Antibody Fv edits against a heavy metal-binding domain

A histidine on a helix of the target, a heavy metal-binding domain-containing protein from Pseudomonadota, sits among four aromatic side chains of the starting antibody Fv. All structures and binding outcomes here come from computational prediction, and none is measured.

Target sequence: MSVLITTTSNLEGKRITKYLGIVTGEASAEVALMATASSDKPAPGFADAYHKAIPGVRDNALRGAMQGAEHVGANAIIGTAVNYIIHGSGKGMVMVTVTGTAVVFEPL

Starting Fv: VH: EVQLQESGPGLVKPSETLSLTCTVSGFSVSSYRVSWVRQPPGKGLEWLGVMWTTGIVHYNSVFKSRLTISKDNSKNQVSLKLSSVTAADTAVYYCARISREKLALDYWGQGTLVTVSS VL: DIVLTQSPDSLAVSLGERATINCRASESLLYNGHQFLHWFQQKPGQPPKLLIYRADERASGIPDRFSGSGSRTDFTLTISSLQAEDVAVYYCHQNSSYVSTFGGGTKVEIK

Structure prediction before any mutation:
């Protein structure tokens, strides 16, 4: 893996030599919901539909952030946050956003 | 010393596949992106695509249906395949590195001429 | 893909005089605070050589007479005092998006 991504604010055993700014990645997908869903509860199969969609959407958002980091010359993203936005009424939607700080690090 | 060297057959028949290898030294293809660029005789530069350190490839949309870029980290090589070639694909083919600091193509190979002819 | 339009296509300049080459992009080349526009010099039989990166930074070993300027969509390469060894074709290049493109080139000759 060419770009290290971590939620930590530092890289133990490494030296950060440059801070290259905020990078983001995002992805979304529509999720088919069952027609009998109530307004107050997810339809039967709601959790299963989102469980099937989430890993792919998350991976796409992470890849977007990693591409943005490499685009500016970084080899890592630190302080990474992953956020999920889920809407269940009508057509379901999941959106994943990734935010972090692009850096260059070297071994000690 | 940073070096890039293109290699492959100089002559390719129409409708066949052009196949080139960029062998690099002085840096690792696991740490730097490498682009392919070509230049038809007497014409300008055409960007073909880029191999990212992650293995992700981005292609010039004109060539995307015929073009494959791949790499071998252990051999420190980036390869180019262009299928269904015609005389219009006759060109000097270059590989070039993207600098991590400058974000520009800072080192280029010498180029290799590929001629498409019967 | 982002289109880069260079002007002029060719330019004849007397030794010691200023040469100016323009590059116009179909979209802004600003990404994350940087102008992703680069300039290359190419002499016959040679690969291109990086002159200017990120619009206005000289590459290592490039003489002070070469300078770049501009932002977003409008960029300029200036050779303040043309020398005999500056006869070449000059290209602008963008990699603001993940798909990059070159300008059509500008041939610089001695008048």
């Amino acid at each position: 893996m060419s770009v290290l991504i971590t939620t930590t604010s530092n890289l133990e055993g490494k030296r950060i030599t440059k801070y290259l700014g905020i990078v983001t990645g995002e992805a979304s997908a529509e999720v088919a919901l069952m027609a009998t869903a109530s307004s107050d509860k997810p339809a039967p199969g709601f959790a299963d539909a989102y469980h099937k969609a989430i890993p792919g959407v998350r991976d796409n958002a992470l890849r977007g952030a990693m591409q943005g980091a490499e685009h500016v010359g970084a080899n890592a993203i630190i302080g990474t946050a992953v956020n999920y936005i889920i809407h269940g009424s009508g057509k379901g939607m999941v959106m994943v956003t990734v935010t972090g700080t692009a850096v260059v690090f070297e071994p000690l | 010393e940073v070096q890039l060297q293109e290699s492959g057959p100089g002559l390719v028949k129409p409708s066949e596949t052009l196949s080139l290898t960029c062998t690099v030294s002085g840096f690792s293809v696991s740490s730097y992106r490498v682009s392919w660029v070509r230049q038809p005789p007497g014409k300008g530069l055409e960007w073909l695509g880029v191999m990212w350190t992650t293995g992700i490839v981005h292609y010039n949309s004109v060539f995307k249906s015929r073009l494959t870029i791949s790499k071998d980290n252990s051999k420190n090589q980036v390869s180019l395949k262009l299928s269904s070639v015609t005389a219009a694909d006759t060109a000097v083919y270059y590989c070039a590195r993207i600098s991590r600091e400058k974000l520009a193509l800072d080192y280029w190979g010498q180029g290799t001429l590929v001629t498409v002819s019967s | 893909d982002i289109v880069l339009t260079q002007s002029p296509d060719s330019l004849a300049v007397s030794l010691g005089e200023r040469a100016t080459i323009n590059c116009r992009a179909s979209e802004s080349l600003l990404y994350n605070g940087h102008q992703f526009l680069h300039w290359f010099q190419q002499k016959p039989g040679q690969p291109p050589k990086l002159l200017i990166y990120r619009a206005d930074e000289r590459a290592s070993g490039i003489p002070d007479r070469f300078s770049g300027s501009g932002s977003r969509t409008d960029f300029t390469l200036t050779i303040s005092s043309l020398q005999a060894e500056d006869v070449a074709v000059y290209y602008c290049h963008q990699n603001s998006s993940y798909v990059s493109t070159f300008g059509g080139g500008t041939k610089v000759e001695i008048k």

Numbering is sequential along each chain. Binder residues are marked heavy or light, and all others belong to the target. The histidine is H71, surrounded by heavy W52, light Y31, light F36 and light Y98. Its neighbor E70 hydrogen bonds with heavy R33 and heavy T53. Each step edits the template, the best design so far, beginning with this Fv.

In step 1, heavy T54N + heavy L103F + light F36V greatly weakens predicted binding. In the template, heavy T54 grazes M66 and E70, heavy L103 rests on V72, and light F36 lies against H71. The variant has no reliable placement, so crowding at V72 and lost cover over H71 are only possibilities.

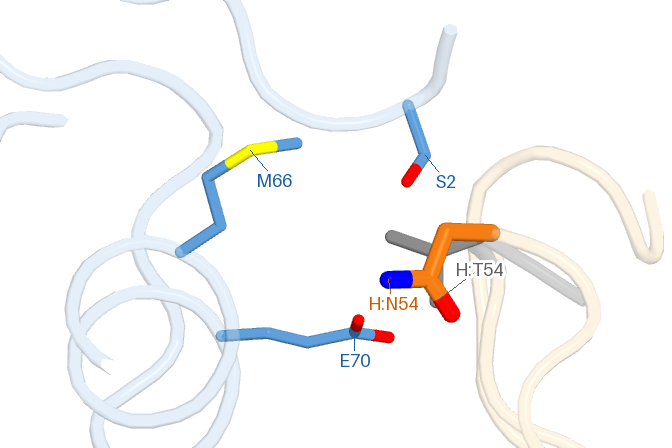
Heavy T54N is overlaid on the template pose, with the old side chain gray, the new one orange, and target S2, M66 and E70 blue. Here and below, any dashes link polar atoms that lie close in one sampled model; the discussion ignores those that don't recur across predictions.

Step 2 tries heavy R100I + light F36W + light S96Q. All told, this variant is predicted to bind far more weakly. Heavy R100 in CDR-H3 only skims V72 through N75, while both light positions contact H71. Larger side chains may crowd the histidine, but the complex is too uncertain to tell.

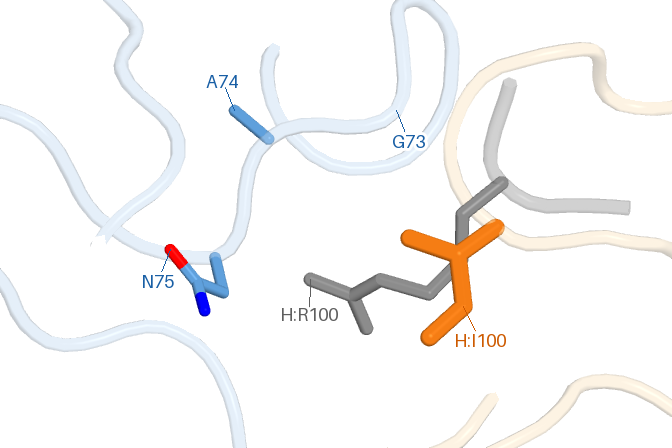
Heavy R100I is shown with target G73, A74 and N75.

In step 3, heavy R33H is strongly unfavorable for computed binding. This CDR-H1 arginine packs against E70, forms a salt bridge with it and hydrogen bonds to its backbone. With histidine, no dependable pose emerges. Shorter and mostly uncharged, it probably cannot reproduce the reach of arginine.

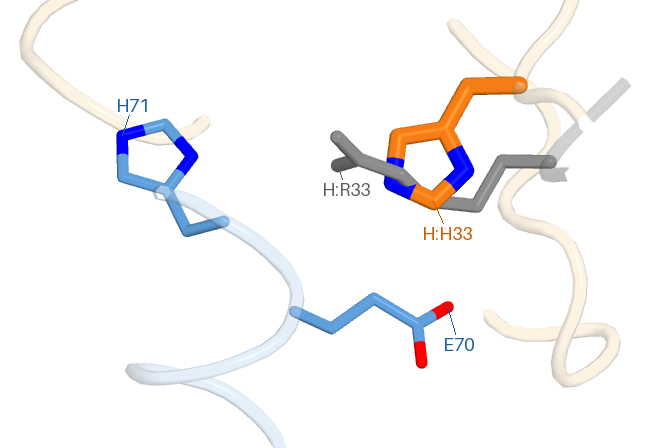
Heavy R33H is shown with target E70 and H71.

In step 4, heavy W52T + light F36D + light N95Y sharply weakens modelled binding. Heavy W52 in CDR-H2 spans Q67, E70 and H71 in the template, and light N95 brushes H71. The edits take two rings from around the histidine and add one elsewhere. Lost packing is a plausible cause, though the new contacts cannot be read reliably.

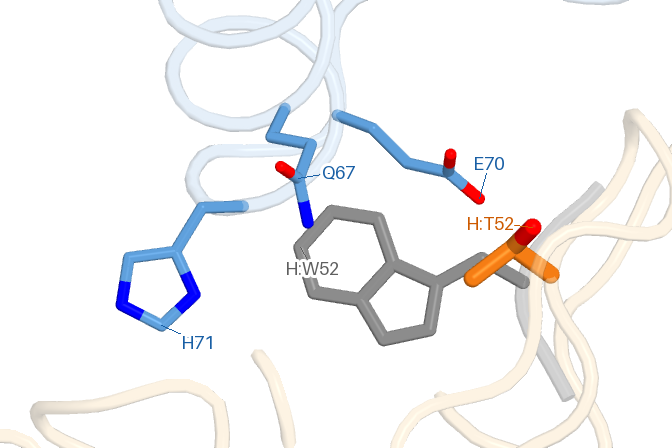
Heavy W52T is overlaid on the template pose beside target Q67, E70 and H71.

Step 5 tries heavy L103P, and the variant is predicted to bind more weakly. Leucine in CDR-H3 packs against V72, whereas proline only grazes H71 and V72. The backbone hydrogen bonds from heavy T53 to E70 and light S96 to H71 also disappear. New contacts from heavy R33, light F36 and light N95 apparently do not compensate.

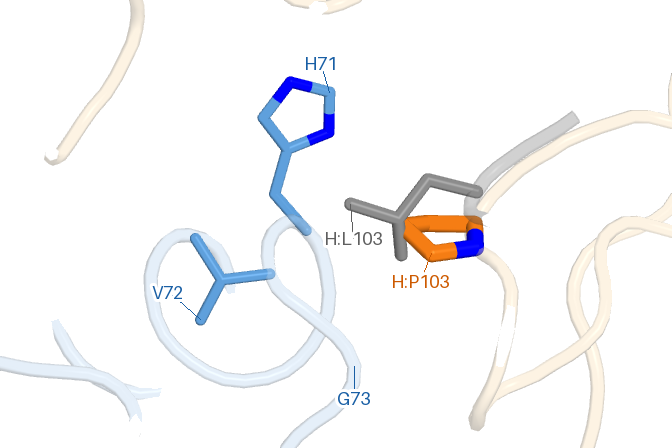
Heavy L103P is shown with target H71, V72 and G73.

In step 6, heavy R33L + heavy L103Y + light S96P is highly unfavorable for predicted binding. Leucine cannot make arginine's hydrogen bond to E70, tyrosine adds bulk at V72, and proline may distort the CDR-L3 backbone that bonds to H71. No trustworthy pose remains, and the effects cannot be separated.

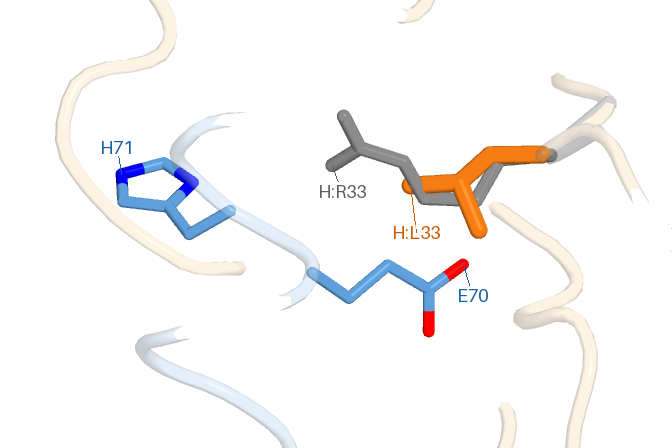
Heavy R33L is overlaid on the template pose beside target E70 and H71.

In step 7, heavy W52L + heavy T53I + heavy T54S leaves predicted binding about unchanged. Heavy L52 keeps Q67 and E70 but loses H71. Heavy I53 gives up a hydroxyl bond to E70 and packs against S2 and V3, while heavy S54 now bonds to E70 and touches M66. Heavy R100 gains contact with G73, and heavy R33 loses its salt bridge. Gains and losses seem to cancel, and the edits are not kept.

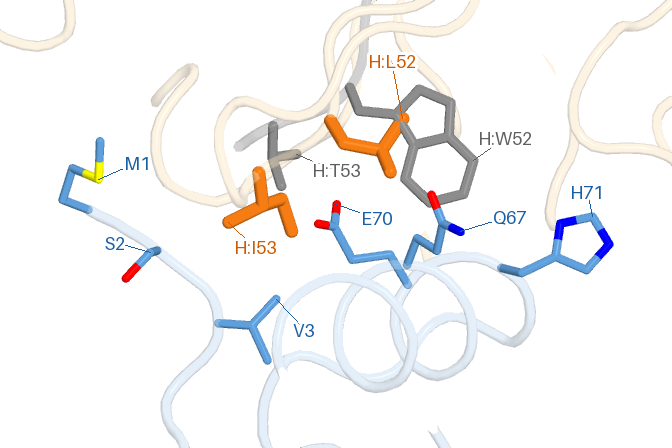
Heavy T53I and heavy W52L are shown with target S2, V3, Q67, E70 and H71.

Step 8 tries light F36L. Overall, the variant is expected to bind much as the template does. The smaller CDR-L1 side chain hardly reaches H71, while heavy R33 gains a hydrogen bond to that histidine, perhaps offsetting the lost ring.

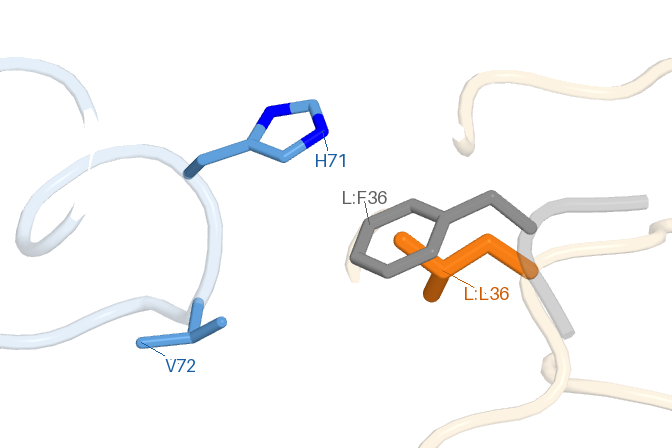
Light F36L is shown with target H71 and V72.

In step 9, heavy I56F + light S96D + light Y98D is very unfavorable for modelled binding. In the template, heavy I56 lies along R63 and Q67, and light Y98 covers Q67 and H71 while bonding to the G68 backbone. Losing that tyrosine and burying two carboxylates could be costly, but the variant cannot be placed with confidence.

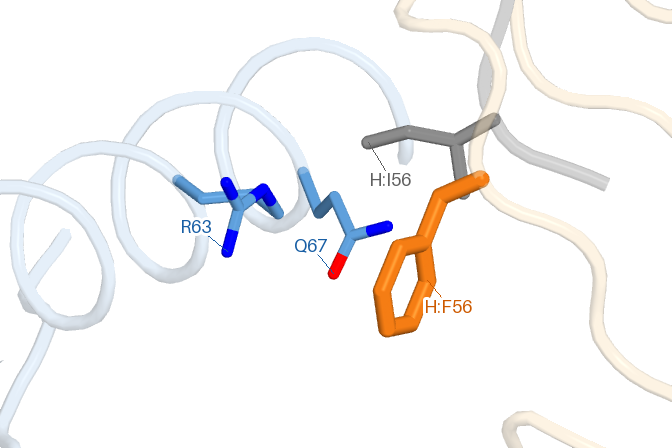
Heavy I56F is shown with target R63 and Q67.

In step 10, heavy R33S + heavy W52K + light F36Y greatly weakens computed binding. Serine lacks arginine's reach toward E70, and lysine lacks tryptophan's broad face against the helix. Either loss could matter, as could the added hydroxyl near H71, and there is no reliable pose to decide. The template is still the starting Fv.

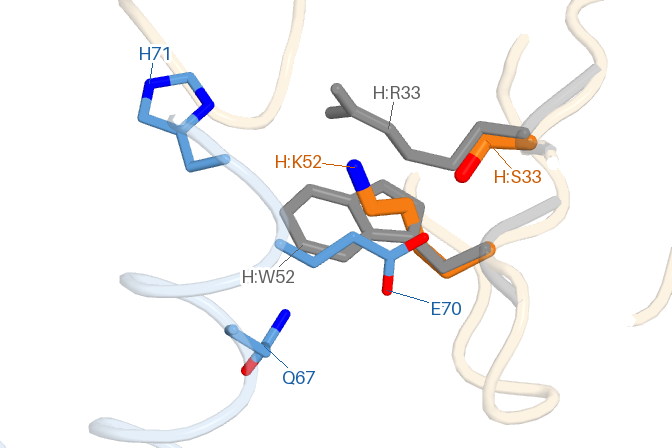
Heavy W52K and heavy R33S are overlaid on the template pose beside target Q67, E70 and H71.

Step 11 tries heavy T53S, and the variant is predicted to bind about as before. Serine keeps both the backbone and side-chain hydrogen bonds to E70 and loses only the packing against it. Threonine's methyl group thus appears dispensable. The template stays.

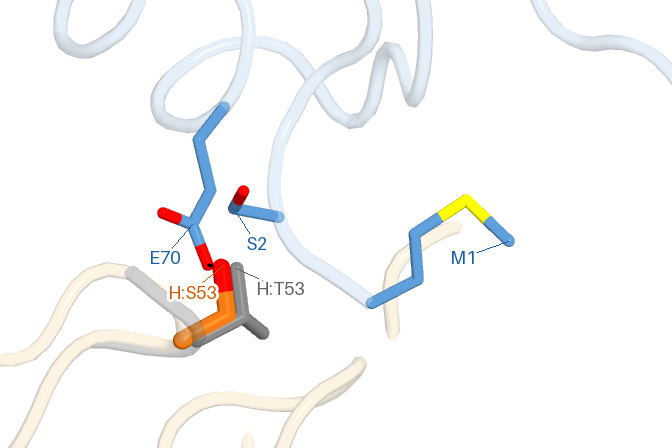
Heavy T53S is shown with target M1, S2 and E70.

In step 12, heavy T54I is favorable for predicted binding. Threonine at this CDR-H2 position only skims M66 and E70. Isoleucine packs against M66 and Q67, and its backbone hydrogen bonds to R63. A larger nonpolar side chain likely suits the methionine and the aliphatic stem of the glutamine. This variant becomes the template.

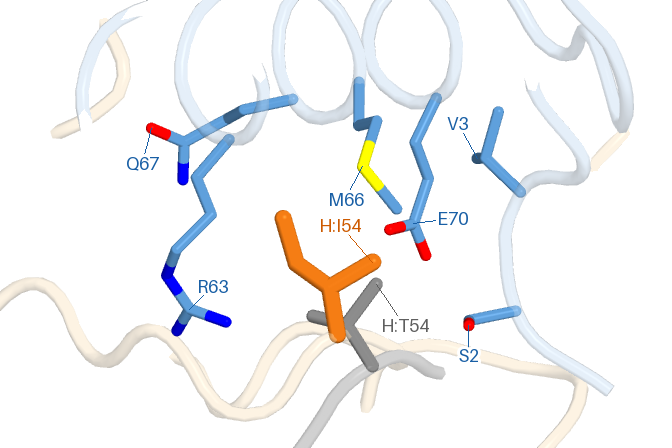
Heavy T54I is shown with target R63, M66, Q67 and E70.

In step 13, heavy G55R leaves modelled binding essentially unchanged. Glycine and arginine alike make only glancing contact with R63, so the long side chain appears to add nothing at the interface. The edit is not kept.

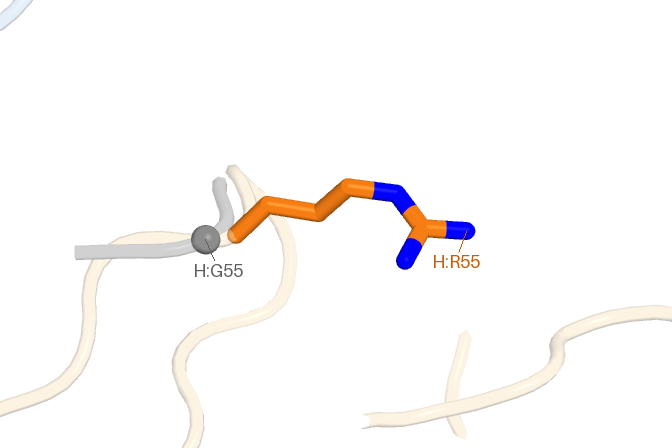
Heavy G55R is shown with no target residue near enough to draw.

Step 14 tries heavy S30R. All told, predicted binding is about the same. Serine in CDR-H1 shares a backbone-to-backbone hydrogen bond with target S2, which arginine merely brushes. That bond near the target's terminus seems to count for little, and the template stays.

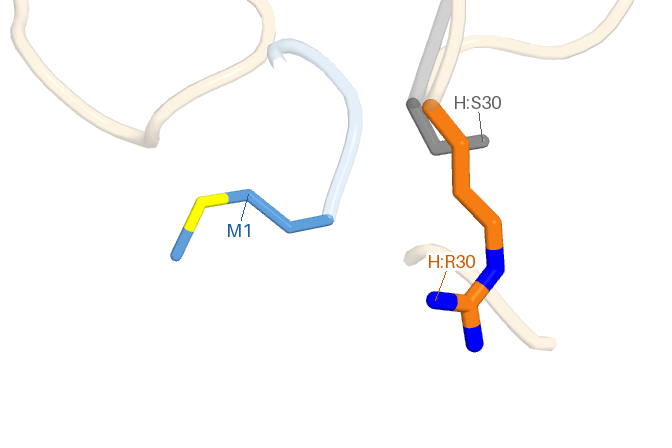
Heavy S30R is shown with target M1.

In step 15, heavy T53S + heavy H58T + light H34I is favorable for computed binding. Light I34 in CDR-L1 packs against V72, where histidine has no steady contact. Heavy S53 keeps its bonds to E70 and exchanges packing for a hydrogen bond to S2. Heavy T58 loses histidine's bond and packing with Q67, and heavy R33 loses its salt bridge. Nonpolar contact at V72 is a plausible source of the gain, especially as heavy T53S alone is neutral on the earlier template, but no variant isolates it. All three edits are kept.

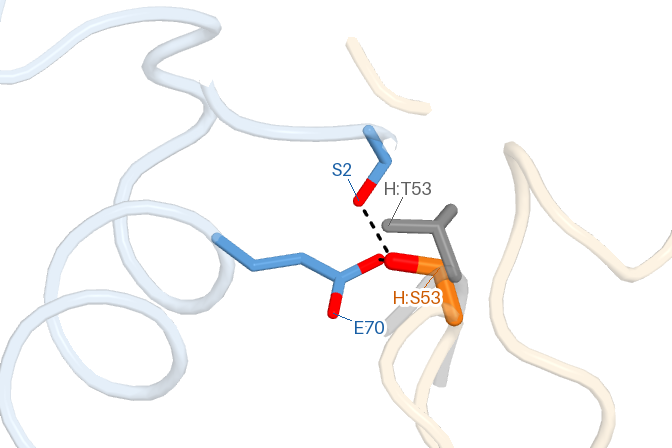
Heavy T53S is shown with target S2 and E70.

The best design is heavy T53S + heavy T54I + heavy H58T + light H34I. It has a confidently modelled interface and is predicted to bind far better than the starting Fv.

Final Fv: VH: EVQLQESGPGLVKPSETLSLTCTVSGFSVSSYRVSWVRQPPGKGLEWLGVMWSIGIVTYNSVFKSRLTISKDNSKNQVSLKLSSVTAADTAVYYCARISREKLALDYWGQGTLVTVSS VL: DIVLTQSPDSLAVSLGERATINCRASESLLYNGIQFLHWFQQKPGQPPKLLIYRADERASGIPDRFSGSGSRTDFTLTISSLQAEDVAVYYCHQNSSYVSTFGGGTKVEIK

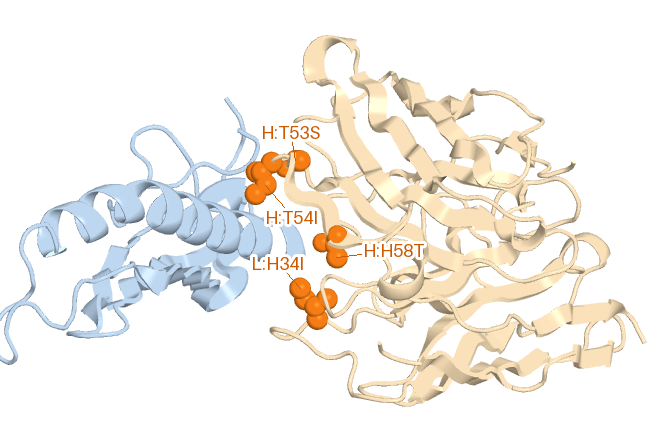
The whole final complex shows the target in pale blue, the binder in pale orange, and side chains that differ from the start as orange spheres.

The predictions favor hydrogen bonds to E70, aromatic cover over H71 and nonpolar packing on both flanks. At E70, that means the long heavy R33 and a small hydroxyl side chain at heavy 53, although the salt bridge itself appears dispensable. H71 is held by heavy W52, light Y31, light F36, light Y98 and the backbone of light S96. Leucine is tolerated at light 36 and, alongside other edits, at heavy 52. On the flanks, the preferred design puts isoleucines at heavy 54 and heavy 56 against the R63, M66 and Q67 patch, with heavy L103 and light I34 against V72.

The predictions argue against replacing heavy R33 or putting proline at heavy 103. They also disfavor charged side chains or several simultaneous changes around H71, though that evidence comes only from combined edits. Arginine at the rim, at heavy 30 or heavy 55, brings no expected gain.